A lone tryptophan, set in a strand, stands out among the isoleucines and prolines of the site we are looking at today. It belongs to a DUF4258 domain-containing protein from the Parcubacteria group, and our binder is a helical miniprotein of 76 residues. Every structure and effect I describe comes from a model's assessment of the interface, and none is measured.

Here is the target: MFFKYPQNDQRFIWTRHAIEKMKYYGLSEQKLRKLFYKHKREEEGIAPATIAIMNTVGSSKRPTEIWLMYQLTKDQKVKIITAWRYPGVSKKQEIPIPDDIMLTLQK

And here is the starting binder: SVEEEFEEEAKEYKDNEEAIILAAYFGFTKALIKRLKKARKSGKISSKEFRRKLRQYRRFQRKLLRKLKKLARRLQ

This is the structural model for those sequences.
């Protein structure tokens, strides 16, 4: 299945690393844009200007979380750092570690 | 410490996208370790579980440092 590459615009900058994660996890540009504007959790203080947000998808019997980590740039753009899926429901005080975050960096 | 080494090395590459990605993940691990220490102090996790997760997070930090050093060598 071919992956549709996201396009940078006035609001969003898609890093190469994030694109590789989108391909790995099957996360579309549309899905991540929706997540940015409407999410269940927002975790600040990850790193300077770095925020992690999450929403749930899937059924109540097989819930899955979709996570997005982004940085705000000086000119107020949203730089998409990484994205991942977590199979299940994370605890309120935890942010699940992506199992494969080193995959693209290994190349 | 691995944190001190990473932060010192990363200063040189603040504008490099790959280094920015590595630094974001490193900050993520620092936040996780802080939350882990808080959970241990409040008695929500055992000493054994705390040590196990701390080792896991430190291993990941060392992988990030290795990648940053490899990047630095390629950019020299």
């Amino acid at each position: 299945m071919f992956f549709k590459y996201p396009q940078n615009d006035q609001r969003f900058i898609w890093t190469r690393h994030a694109i590789e994660k989108m391909k790995y996890y099957g996360l579309s540009e549309q899905k991540l844009r929706k997540l940015f504007y409407k999410h269940k959790r927002e975790e600040e203080g990850i790193a300077p200007a770095t925020i992690a947000i999450m929403n749930t998808v899937g059924s109540s019997k097989r819930p899955t979380e979709i996570w997005l980590m982004y940085q705000l740039t000086k000119d107020q753009k949203v730089k998409i750092i990484t994205a991942w899926r977590y199979p299940g429901v994370s605890k309120k005080q935890e942010i699940p570690i992506p199992d494969d975050i080193m995959l693209t960096l290994q190349k | 410490s691995v944190e001190e080494e990473f932060e010192e090395e990363a200063k040189e590459y603040k504008d490099n996208e790959e280094a920015i990605i590595l630094a974001a993940y490193f900050g993520f691990t620092k936040a996780l370790i802080k939350r882990l220490k808080k959970a241990r102090k409040s008695g929500k996790i055992s000493s054994k579980e705390f040590r196990r997760k701390l080792r896991q997070y430190r291993r990941f930090q060392r992988k990030l440092l290795r990648k940053l050093k490899k990047l630095a060598r390629r950019l020299q």

Mutations are always in the binder, and each step is compared with the baseline, the best design so far.

We begin with L22->A in helix 2 and F60->W in helix 3. L22 has no lasting target contact, while F60 rests on the target's I101 and M102. When the pair is introduced, predicted binding is essentially unchanged, and the baseline stays. W60 lies against I97 and M102, but binder L32 and Y57 lose I97, so the larger ring may simply trade contacts with its neighbors.

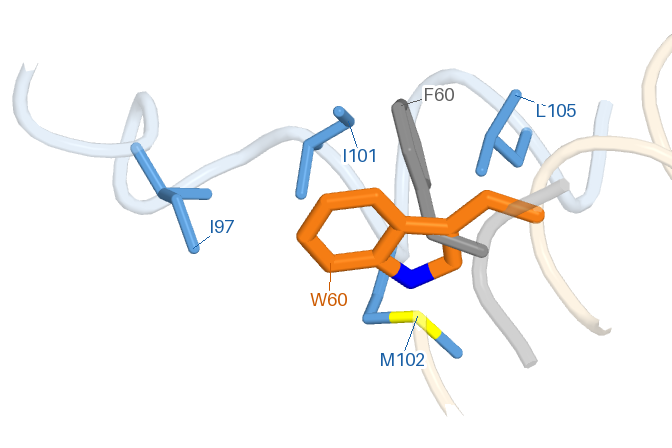
F60->W beside target I97, I101, M102 and L105, with the old side chain gray, the new one orange and target residues blue. These views use one predicted model apiece and draw its polar contacts as dashes; the text goes by what most predictions agree on, which may be fewer bonds.

Next come Q56->K and Y57->A in helix 3. Q56 makes no steady contact, and Y57 leans on target I97. Here the model expects binding to rise sharply, and both mutations enter the baseline. The pose shifts: K56 hydrogen-bonds to the backbone of target K107, binder I20 reaches I81, and F28 adds I101, although Y25 loses its hydrogen bonds. Removing the tyrosine may let the binder settle differently, with lysine as a tether, but we cannot divide the credit.

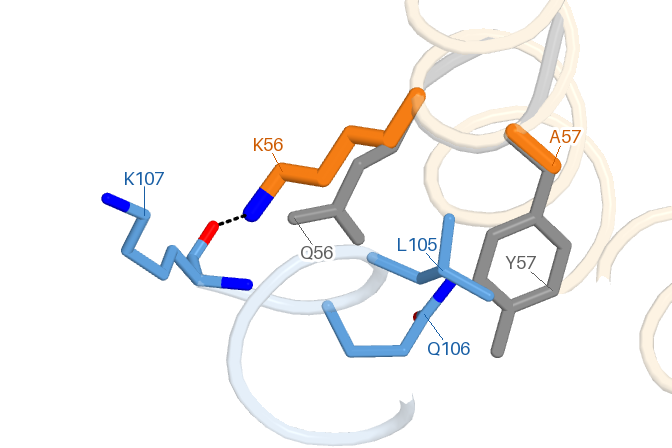
Q56->K and Y57->A near target L105, Q106 and K107, with the old binder laid onto the new pose.

Now take A24->R and F28->A in helix 2. A24 grazes target I46, A47 and M69, while F28 nestles among I46, W84, I97, P98 and I101. The prediction: binding deteriorates badly, so we keep the baseline. The model cannot place this binder with confidence. Probably alanine leaves a hydrophobic pocket empty, arginine forces charge against a greasy surface, or both.

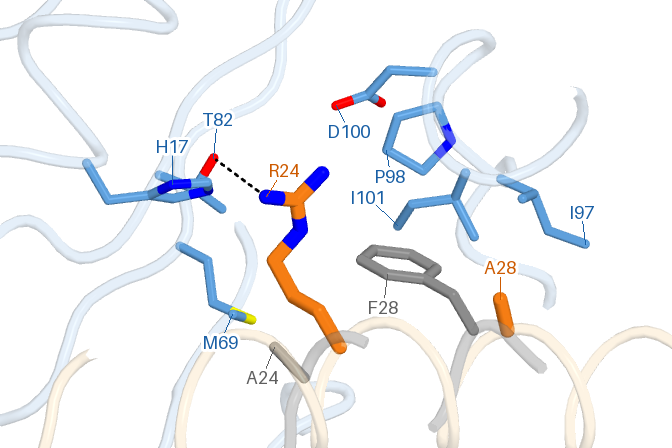
F28->A and A24->R, with target H17, M69, T82, I97, P98 and I101.

The next step combines I21->A, where isoleucine touches target H17 and I81, with K56->G, where lysine holds the K107 backbone. This mutant has diminished predicted binding and is set aside. A21 keeps only H17, and G56 merely brushes L105. The lost hydrogen bond and glycine's poor helix propensity are plausible causes, as is the lost packing.

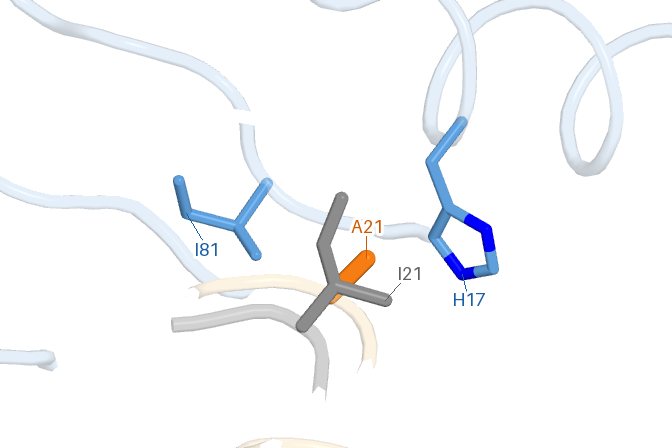
I21->A beside target H17 and I81.

Then we have E17->Y and K56->R. Binder E17 sits against target T15, and K56 bonds to the K107 backbone. When these go in, modelled binding is weakened, and the baseline stands. In a different pose, Y17 bonds to the backbone of target R16 and H17, and R56 to that of I95. Keeping the positive charge, it seems, does not guarantee keeping the tether.

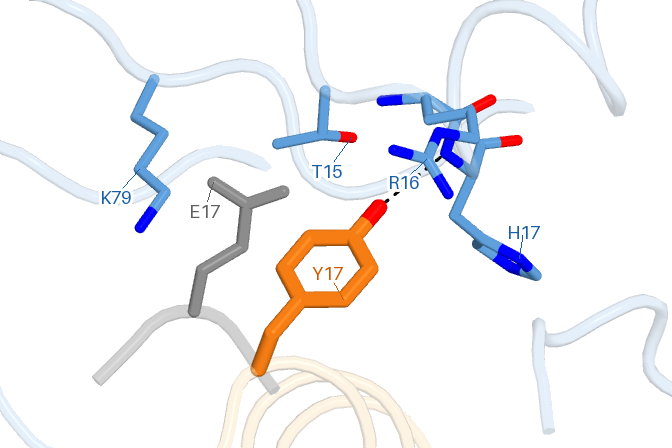
E17->Y with target T15, R16, H17 and K79.

Consider Y25->E and L32->F in helix 2. Y25 lies on target H17 and I101, and L32 on M102, L105 and Q106. For this pair, the model expects binding to rise, and both are carried forward. E25 only skims I101, while F32 spans I97, M102 and L105, and binder F28 picks up I95. The ring may cover this nonpolar patch better than leucine, though shedding the tyrosine could also help.

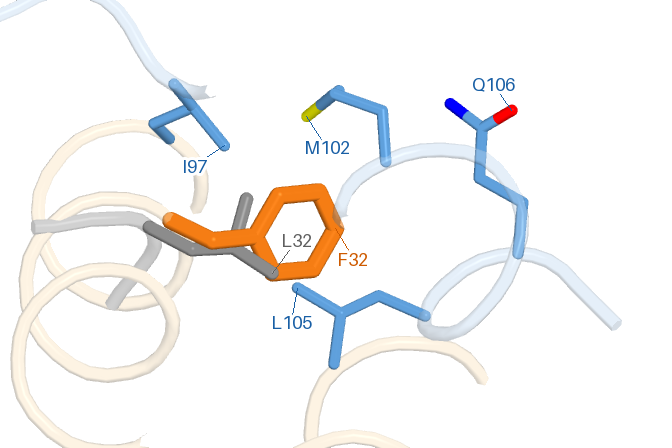
L32->F among target I97, M102, L105 and Q106.

We turn to I20->Y and R35->F. I20 contacts target I81, and R35 just reaches I97. The computed result: binding falls far below the baseline, and we discard both. Y20 contacts Q71, K79 and I81, even hydrogen-bonding to Q71, while F35 finds no stable partner. Meanwhile, binder K14 loses its backbone bond to Q71, and E17 its salt bridge with K79. Tyrosine may be too bulky beside these strands.

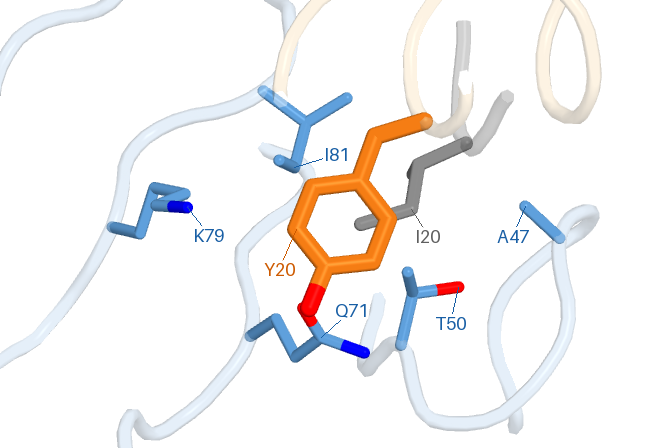
I20->Y with target A47, T50, Q71, K79 and I81.

Next are E17->Q and F28->L. E17 touches target T15 and pairs with K79, and F28 fills the pocket of I46, W84, I95, I97, P98 and I101. This mutant's predicted binding is greatly diminished, so the baseline stays. Q17 gives up the salt bridge, and L28 loses W84, I95 and I97. Leucine is hydrophobic, but probably lacks the ring's reach.

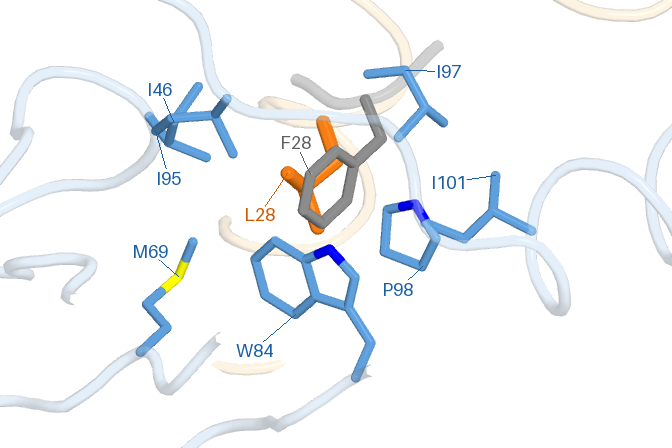
F28->L among target I46, M69, W84, I95, I97, P98 and I101.

Now E25->L, G27->I and F32->Y arrive together. E25 and G27 lightly touch target I101 and I46, respectively, and F32 covers I97, M102 and L105. With them introduced, predicted binding is severely weakened, and none is kept. No reliable pose emerges. Isoleucine may not fit where glycine was, or the tyrosine hydroxyl may be buried without a partner.

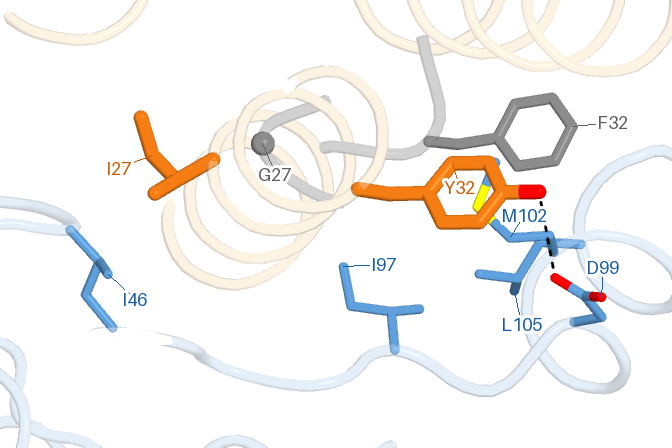
F32->Y and G27->I near target I46, I97, D99, M102 and L105.

Take E17->V and T29->F. E17 has its contacts with target T15 and K79, and T29 rests on L105. The model expects binding to hold, and we retain the baseline. V17 lies against T15 and K79 without a salt bridge, and F29 reaches I101 as well as L105. Unless F29 is compensating, that bridge is dispensable, which points toward F28->L as the cause of the earlier drop.

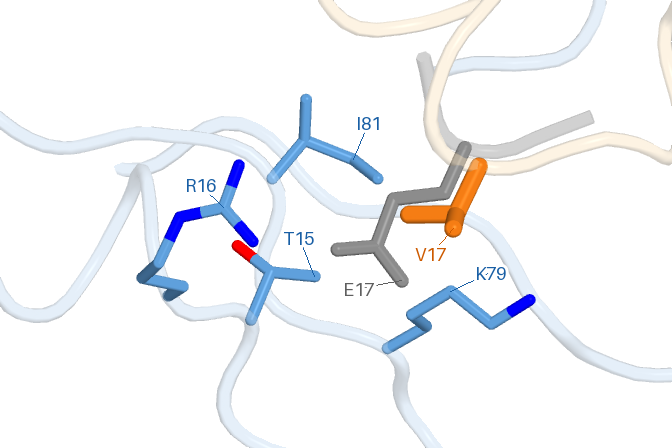
E17->V beside target T15, R16, K79 and I81.

We move to F28->R and A57->W. F28 occupies the pocket by target W84, and A57 grazes L105. The prediction: binding deteriorates steeply, and the baseline stands. The model finds no convincing arrangement. Burying arginine's charge is probably costly, and tryptophan restores bulk where we previously removed it.

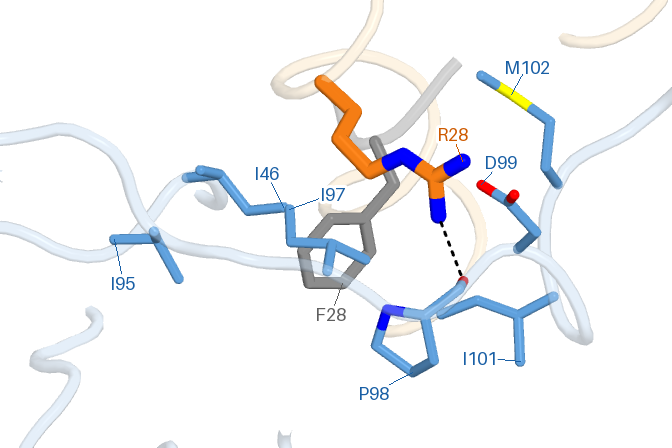
F28->R with target I46, I95, I97, P98, I101 and M102.

The next step joins E17->N, I20->V and I21->A. E17 meets target T15 and K79, I20 meets I81, and I21 meets H17. This mutant shows enhanced predicted binding and becomes the baseline. N17 hydrogen-bonds to K79, the smaller side chains keep their partners, and the backbone of binder D15 gains a bond to K79. Binder E25 also settles onto H17 and I101. Less bulk may let the helix sit closer. Since I21->A is tolerated here, K56->G looks the likelier cause of their earlier joint loss.

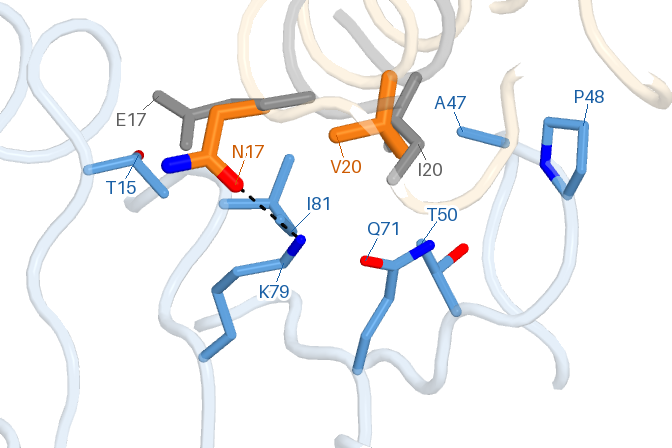
I20->V and E17->N with target T15, A47, Q71, K79 and I81.

Then come F32->K and R52->M. F32 now rests on target M102 and L105, and R52, in helix 3, brushes Q106. When both are introduced, computed binding is much weaker, so neither is kept. The pose becomes uncertain. As R52 contributes little contact, I suspect the replacement of a ring by a charge on that nonpolar patch.

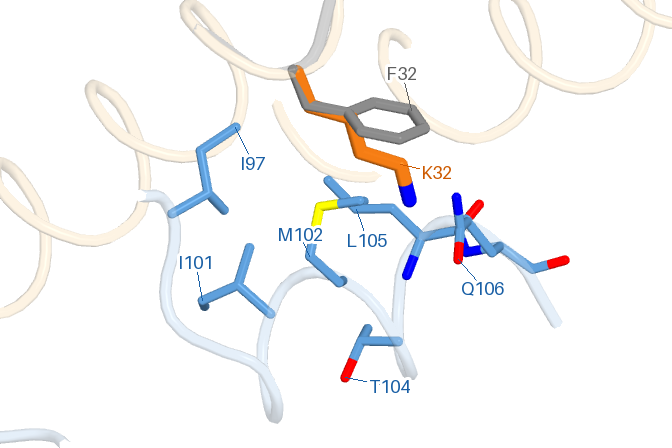
F32->K near target I97, I101, M102 and L105, with the variant laid onto the earlier design's pose.

Now consider A24->I and F28->V. A24 skims target I46, A47 and M69, and F28 fills its pocket. The model expects binding to fall a long way, and the baseline stays. I24 gains packing with M69, I81 and T82, but V28 loses I46, W84 and I95. Valine probably underfills the pocket, and isoleucine may wedge the helix away.

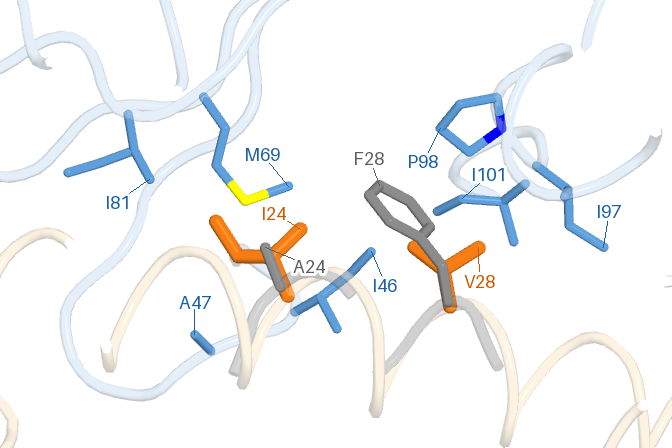
F28->V and A24->I among target I46, M69, I81, I97, P98 and I101.

Next we pair A10->V, in helix 1, with T29->E. A10 just touches target P48, and T29 lies on L105. The modelled outcome: binding deteriorates greatly, and we drop both. V10 has no steady contact, E29 leaves L105 and only grazes Q106, and binder A23, E25 and K56 lose packing. A carboxylate may suit that leucine poorly, though these modest changes do not fully explain so large a fall.

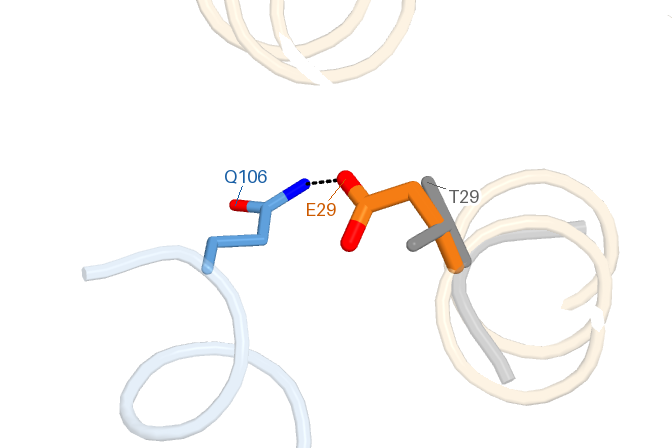
T29->E near target Q106, with the old binder laid onto the new pose.

Take E25->R and R35->I. E25 lies against target H17 and I101, and R35 against I97. This mutant's predicted binding is sharply diminished, and the baseline stands. There is no trustworthy pose to interpret. Reversing the charge near the target's basic residues may hurt, or isoleucine may lack arginine's reach.

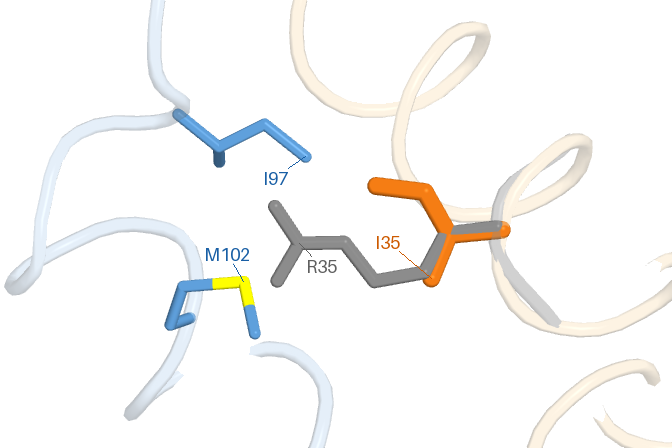
R35->I near target I97 and M102, with the variant laid onto the earlier design's pose.

Our best design therefore carries E17->N, I20->V, I21->A, Y25->E, L32->F, Q56->K and Y57->A. Its interface is confidently modelled, and its predicted binding is far better than at the start.

Here is its sequence: SVEEEFEEEAKEYKDNNEAVALAAEFGFTKAFIKRLKKARKSGKISSKEFRRKLRKARRFQRKLLRKLKKLARRLQ

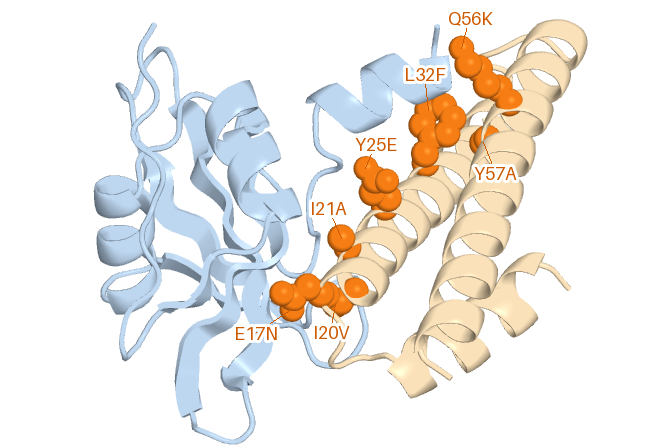
The final complex, with the target pale blue, the binder pale orange and side chains that differ from the start as orange spheres.

So what does this target want? Because the mutations came in groups, each preference is an inference. Above all, the predictions favor phenylalanine at binder position 28, in the pocket of target I46, W84, I95, I97, P98 and I101. They favor another at 32, against target M102 and L105, with an uncharged residue at 29 and F60 alongside. At the edges, they favor lysine at 56 bonding to the target's K107 backbone, asparagine at 17 meeting its K79, glutamate at 25 and arginine at 35. They also favor keeping binder positions 20, 21, 24, 27 and 57 compact. What they warn against is shrinking the ring at 28, putting charge on the hydrophobic patch, and adding bulk where the binder needs to lie close.